Fitting a minibinder to a Brevundimonas flavin reductase like domain

The chemical problem at this site was to cover a patch of hydrophobic strand residues while accommodating the charged side chains and exposed backbone around it. The target was a flavin reductase like domain-containing protein from an unclassified Brevundimonas. All structures and binding changes here were computed, and none was measured in a lab.

Target sequence: MVTRESTQVQPEDFKRAFAHLPTAVCIVTTGPASDPGGVTVGTLSPLSLAPPLLMFTLMQDSSVLQRLQPGMVIGIQLLSESQAEIATRFSRRGDDRFAGLKLSHAEGAPRLEGAAAWMTALVRDRTTFGDHVLVTALVASAEVGAGRPLLHWRRAFTGHAQDAGHRV

Starting binder, 88 residues: MSEKEEFMLEFIQVTRKVAKAGKVEPPGYALGELTEEGREELKKIFEEVKKEYKKAEKEGDKEKIKELLRELNEAYEKILERAREARR

The binder met the target with its first helix and the following loop. Each step made a few substitutions in the best design so far, the incumbent, and was compared with it.

Step 1 made Leu9Met, Pro26Ala and Glu36Asp. Helix residue Leu9 had rested on the target's Leu122, Leu138 and Ala140, loop residue Pro26 on its Ala106 and Gly108, and Glu36, in the second helix, had no consistent contact. The variant's predicted affinity rose above the starting design's, making it the incumbent. Met9 kept the same partners and Asp36 stayed clear, while Ala26 gained a backbone hydrogen bond with the target's His105. Replacing proline frees a backbone NH, which may have helped, although no substitution was tested alone.

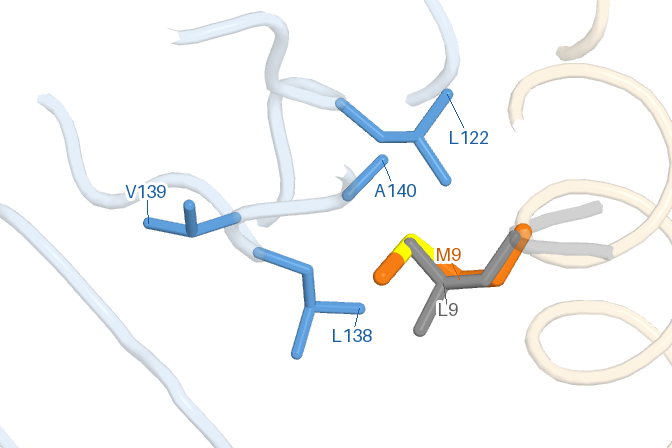
Leu9Met beside target Leu122, Leu138 and Ala140, with the old side chain gray, the new one orange and target residues blue. Throughout, dashed lines are the polar contacts of just the one model drawn; some don't hold up in repeat predictions, and the text doesn't count them.

Step 2 tried Glu5Arg, Glu25Ala and Leu31Trp. Helix residue Glu5 had formed a salt bridge with the target's Arg124, while in the loop Glu25 touched target His105 and Leu31 bonded through its backbone to target Gly71. Predicted binding was far lower, and no reliable complex emerged. Placing arginine opposite arginine was a plausible cause, though bulky tryptophan could also have interfered.

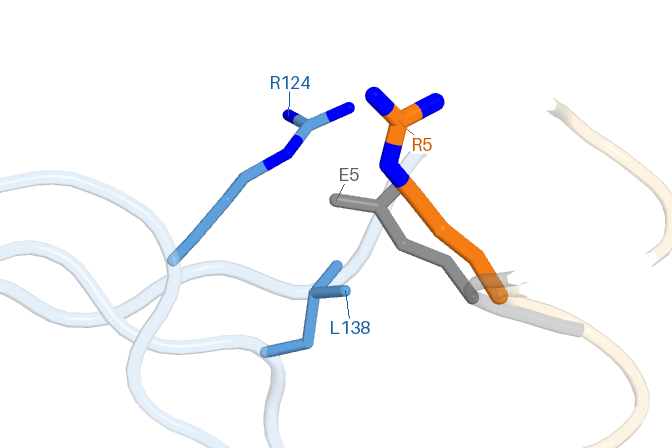
Glu5Arg laid onto the earlier design's pose, near target Arg124 and Leu138.

Step 3 paired Ala26Thr with Tyr29Ile in the loop. Ala26 had engaged the target's His105 and Ala106, and Tyr29 its Val73 and Gly108. Modelled affinity stood below the incumbent's. Ile29 kept those contacts and Thr26 even added hydrogen bonds to the target backbone, although binder Ile12 lost target Ala140. The contacts did not clearly explain the decline.

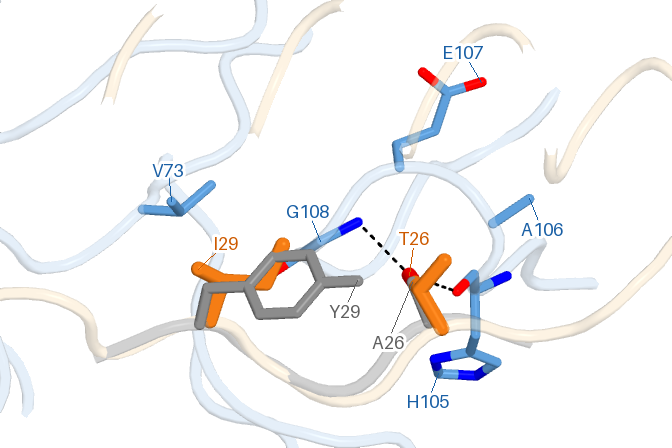
Tyr29Ile and Ala26Thr near target Val73, His105, Ala106 and Gly108.

Step 4 made Glu5Lys and Glu25Thr, replacing the partners of target Arg124 and His105. The variant's computed affinity sank far below the incumbent's, and its placement became uncertain. As in step 2, a positive charge at position 5 may have repelled Arg124, but both variants also removed Glu25.

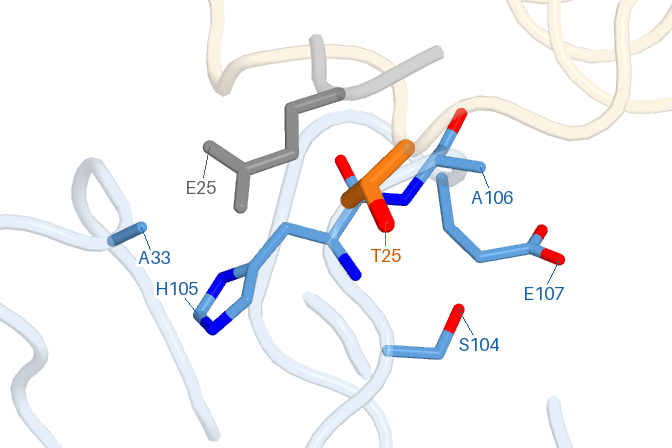
Glu25Thr laid onto the earlier design's pose, near target Ala33 and His105.

Step 5 combined Met8Val, Ile12Asp and Ala30Arg. On the helix, Met8 had touched the target's Leu122, and Ile12 its Val73, Leu122 and Ala140. Loop residue Ala30 only grazed target Gly71 and Met72. Expected binding was much lower, with no dependable docking arrangement. Burying aspartate against hydrophobic side chains is costly, which made position 12 the leading suspect.

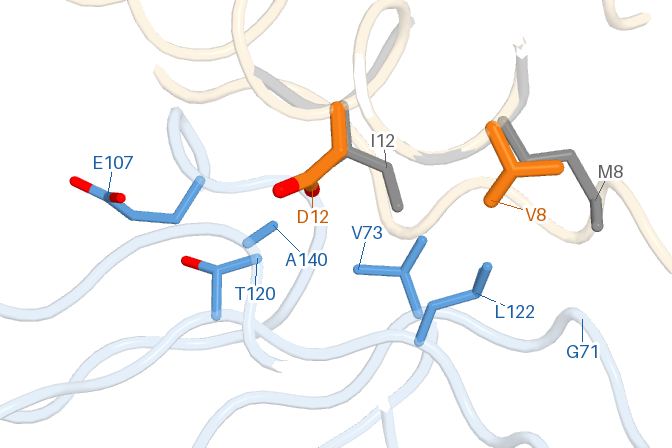
Ile12Asp and Met8Val laid onto the earlier design's pose, near target Val73, Leu122 and Ala140.

Step 6 made Met8Phe and Ile12His, changing the same two helix residues over target Leu122. Predicted affinity stood above the incumbent's, and this design took over. Phe8 lay against the target's Gly71, while His12 packed on its Val73, Thr120 and Leu122 and hydrogen bonded to Thr120. Flat rings may have suited this surface, particularly where glycine left room. Binder Ala26 also gained a backbone bond with target Gly108.

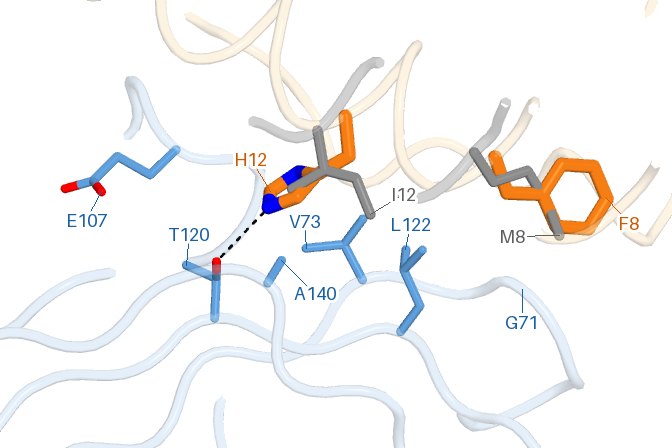
Ile12His and Met8Phe near target Gly71, Val73, Thr120 and Leu122.

Step 7 tried Phe8Gly, Glu25Pro and Ala30Asn. Phe8 had covered target Gly71, Glu25 had touched target His105 and bonded to the backbone of target Ala33, and Ala30 had brushed target Met72. The variant's modelled affinity fell far below the incumbent's. Asn30 now packed against Met72, but Gly8 and Pro25 scarcely reached the target, and two backbone bonds to target Gly108 disappeared. Lost packing and a disturbed loop were both plausible causes.

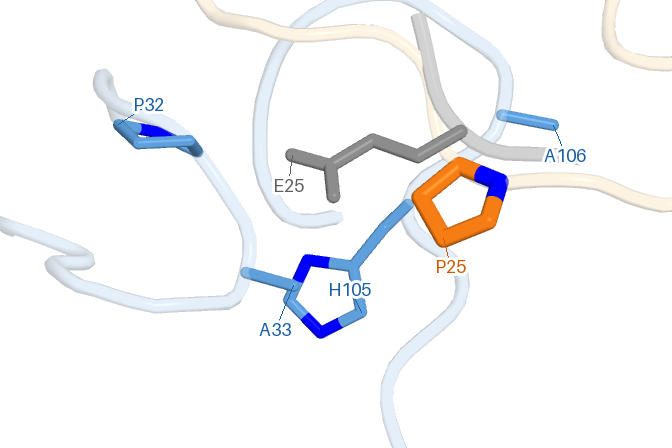
Glu25Pro near target Pro32, Ala33, His105 and Ala106.

Step 8 paired His12Phe with Ala30Asn. His12 had supplied the hydrogen bond to target Thr120, and Ala30 the faint contact with target Met72. Computed binding was far lower. Phe12 lost that bond but touched more of the target, and Asn30 again leaned on Met72. The binder's Arg16 lost its salt bridge to target Glu143, and its Gly28 a backbone bond with target Gly108. Either substitution could have shifted the fit.

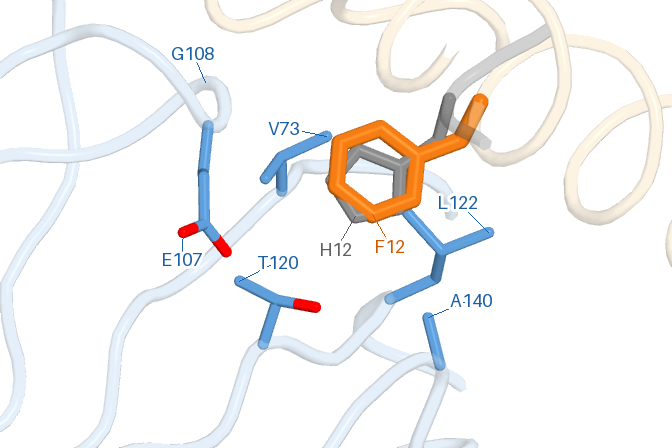
His12Phe among target Val73, Glu107, Thr120, Leu122 and Ala140.

Step 9 made Gln13Lys and Glu25Gly. Helix residue Gln13 had hydrogen bonded to the backbone of target Ala140, and Glu25 to that of target Ala33. Expected affinity stood well below the incumbent's. Neither replacement kept its bond, and binder Ala26 lost contact with target Ala106 and Gly108. Glycine may have loosened the loop, while lysine apparently could not stand in for glutamine's amide.

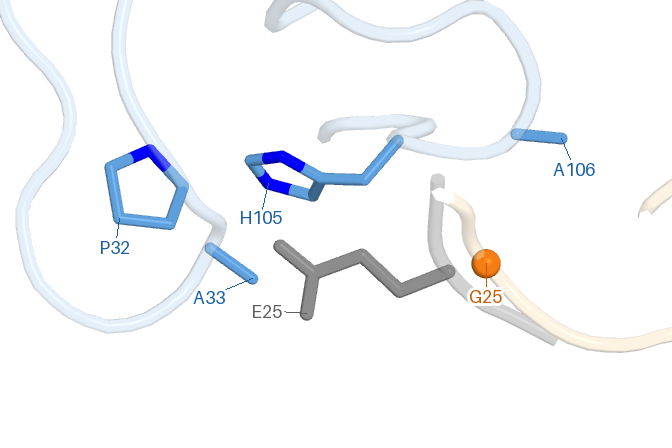
Glu25Gly near target Pro32, Ala33, His105 and Ala106.

Step 10 combined Met9Leu, His12Phe and Ala30Asn. Met9 had covered the target's Leu122, Leu138 and Ala140, His12 had bonded to its Thr120, and Ala30 had grazed its Met72. The variant's predicted affinity dropped far below the incumbent's. Leu9 kept the same partners, Phe12 packed without the hydrogen bond, and Asn30 pressed on Met72. All three Asn30 variants had lost a backbone bond to target Gly108, suggesting that asparagine displaced the loop.

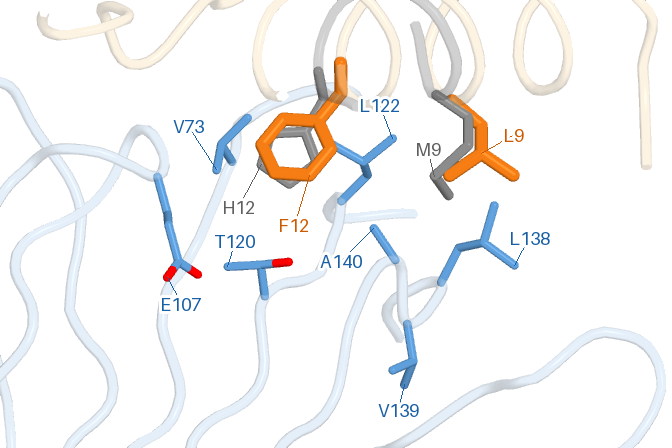
His12Phe and Met9Leu near target Val73, Thr120, Leu122, Leu138 and Ala140.

Step 11 tried Arg16Leu and Ala26Val. Helix residue Arg16 had formed salt bridges with the target's Glu107 and Glu143, and Ala26 backbone bonds with its His105 and Gly108. Modelled binding was much lower. Leu16 still touched Glu107 but could not pair with its charge, and Val26 lost both backbone bonds. Either loss could have accounted for the drop.

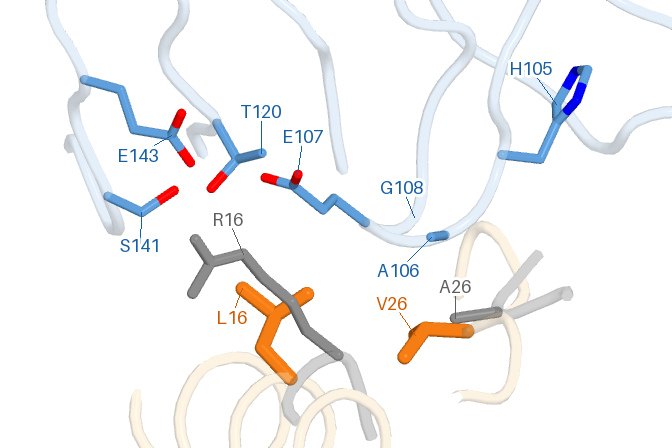
Ala26Val and Arg16Leu near target His105, Glu107, Gly108 and Glu143.

Step 12 made Glu5Ile and Arg16Lys, replacing the salt bridge partners of target Arg124, Glu107 and Glu143. Computed affinity stood far below the incumbent's, and the binder had no credible placement. Isoleucine could not pair with Arg124, and lysine, though positive, may have lacked arginine's reach and hydrogen bonding capacity.

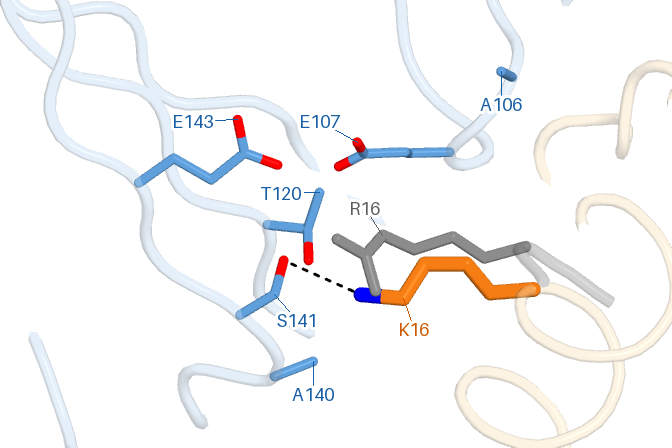
Arg16Lys near target Glu107, Thr120 and Glu143.

Step 13 paired His12Phe with Gly22Tyr. His12 had sat on the target's Val73, Thr120 and Leu122, while Gly22, in the first helix, had no lasting contact. The variant's expected affinity rose above the incumbent's, and it was carried forward. Phe12 packed on the target's Val73, Glu107, Thr120 and Ala140, and binder Tyr29 regained a backbone bond with Val73, although Glu25 lost its contacts. Tyr22 made no steady contact, so any benefit from it was probably indirect. Phenylalanine was evidently acceptable at position 12, which cast more suspicion on Asn30 in steps 8 and 10, unless Tyr22 was compensating here.

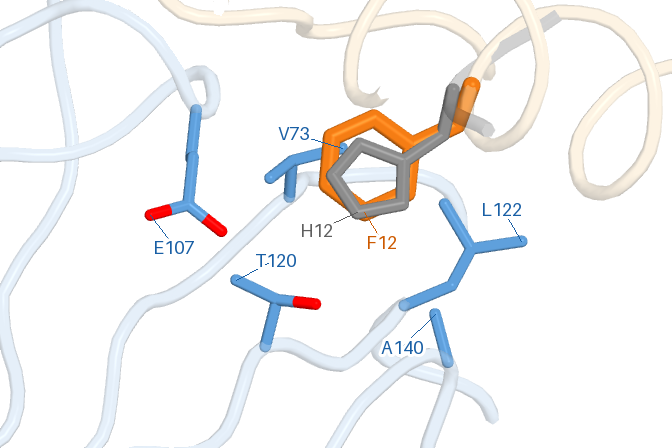
His12Phe among target Val73, Glu107, Thr120, Leu122 and Ala140.

Step 14 tried Lys20Arg and Ala26Gly. Helix residue Lys20 had paired with the target's Glu143, close to its Glu107 and Arg111, while Ala26 bonded to its His105 and rested on its Ala106. Predicted binding was lower. Arg20 added a salt bridge to Glu107 but remained near the like-charged Arg111. Gly26 kept the backbone bond and lost the Ala106 contact, so the missing methyl group or a floppier loop may have outweighed the new bridge.

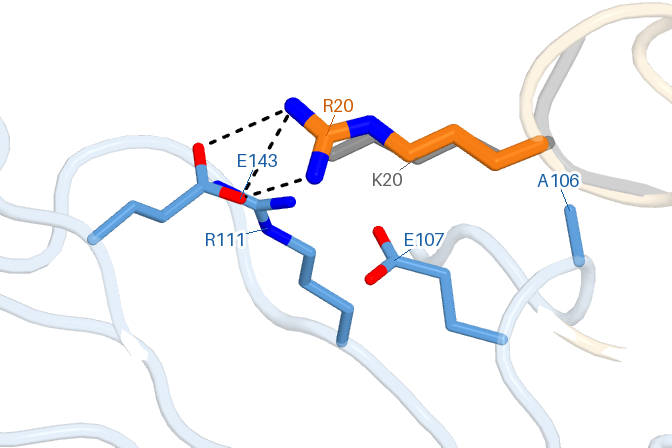
Lys20Arg near target Glu107, Arg111 and Glu143.

Step 15 made Arg16His and Ala19Asp. Arg16 had paired with target Glu107 and touched target Thr120, and Ala19, a helical turn along, had rested on target Ala106. Modelled affinity stood far below the incumbent's, with no trustworthy binding position. Removing a positive charge and adding a negative one near Glu107 probably worked against this acidic patch.

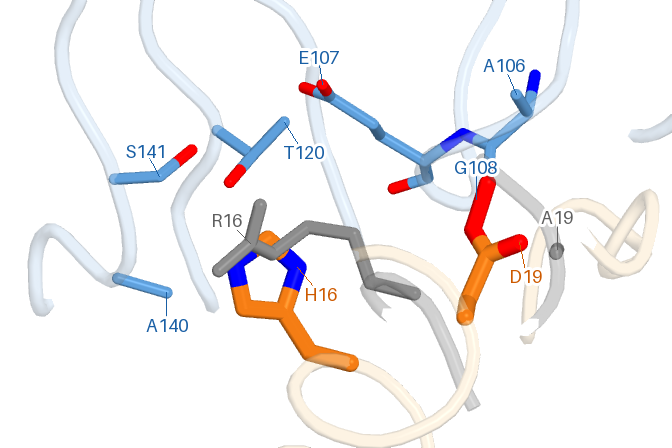
Arg16His and Ala19Asp near target Ala106, Glu107 and Thr120.

Step 16 paired Arg16Tyr with Leu31Val, replacing the partners of target Glu107 and Gly71. The variant's computed affinity sank far below the incumbent's. Val31 kept the backbone bond to Gly71, and Tyr16 bonded to the Glu107 backbone, but the salt bridge was gone. The binder's Phe8, Gln13 and Tyr29 also lost packing, suggesting that the interface had shifted.

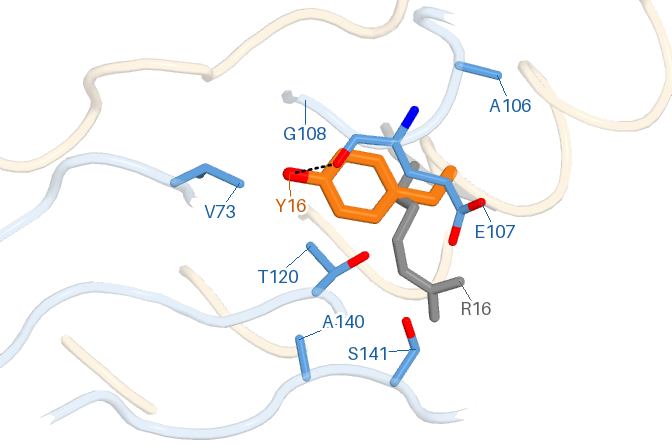
Arg16Tyr near target Glu107, Gly108 and Thr120.

Step 17 tried Phe8Met and Gln13Val. Phe8 had lain on target Gly71, and Gln13 had bonded to the backbone of target Ala140. Expected binding was far lower. Met8 still reached Gly71, but Val13 hardly met Ala140, and binder Ala26 lost its bond to target His105. As in step 9, losing glutamine's hydrogen bond was a likely contributor.

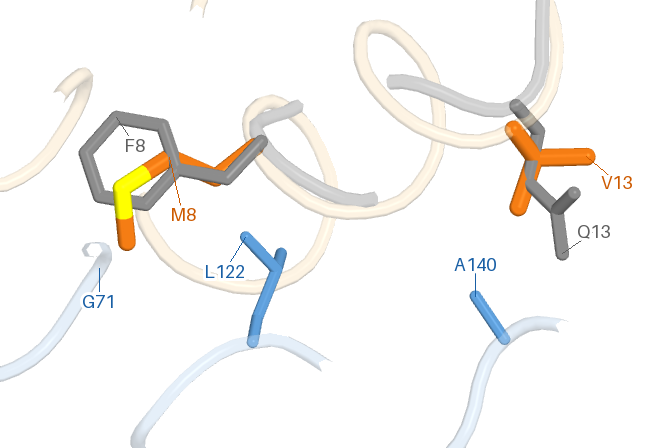
Phe8Met and Gln13Val near target Gly71, Leu122 and Ala140.

The best design overall came from step 13 and carried Met8Phe, Leu9Met, Ile12Phe, Gly22Tyr, Pro26Ala and Glu36Asp. Its interface was confidently modelled, and its predicted binding was far better than the starting design's.

Final binder: MSEKEEFFMEFFQVTRKVAKAYKVEAPGYALGELTDEGREELKKIFEEVKKEYKKAEKEGDKEKIKELLRELNEAYEKILERAREARR

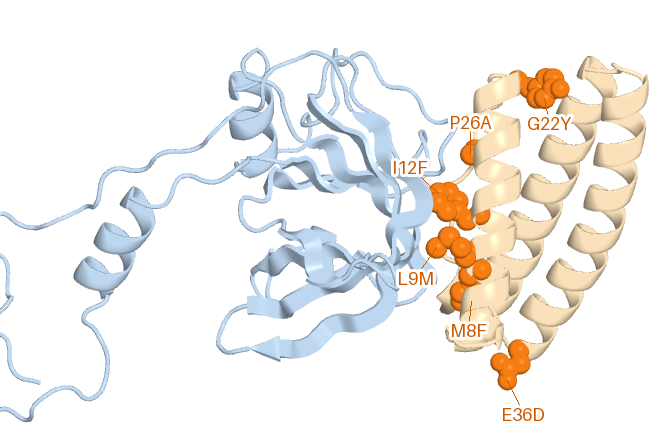
The final complex, with the target pale blue, the binder pale orange and side chains that differ from the start as orange spheres.

Since substitutions always came in groups, the preferences at single positions remained inferences. The predictions favored a hydrophobic helix face, with Phe8 over the target's Gly71, Met9 on its Leu122, Leu138 and Ala140, and an uncharged ring at position 12 over its Val73 and Thr120. Around that core they favored Glu5 for target Arg124, Gln13 for the backbone of target Ala140, Arg16 for target Glu107 and Lys20 for target Glu143. Alanines at 19 and 26 fitted against target Ala106, and loop positions 26, 29 and 31 bonded through their backbones to the target's His105, Val73 and Gly71.

The predictions disfavored variants with a positive charge at binder position 5, aspartate at 12 or 19, asparagine at 30, or any tested replacement for Gln13 or Arg16. Every variant that replaced Glu25 also fared much worse, so it seemed safest to keep, even though it had no steady target contact in the final model.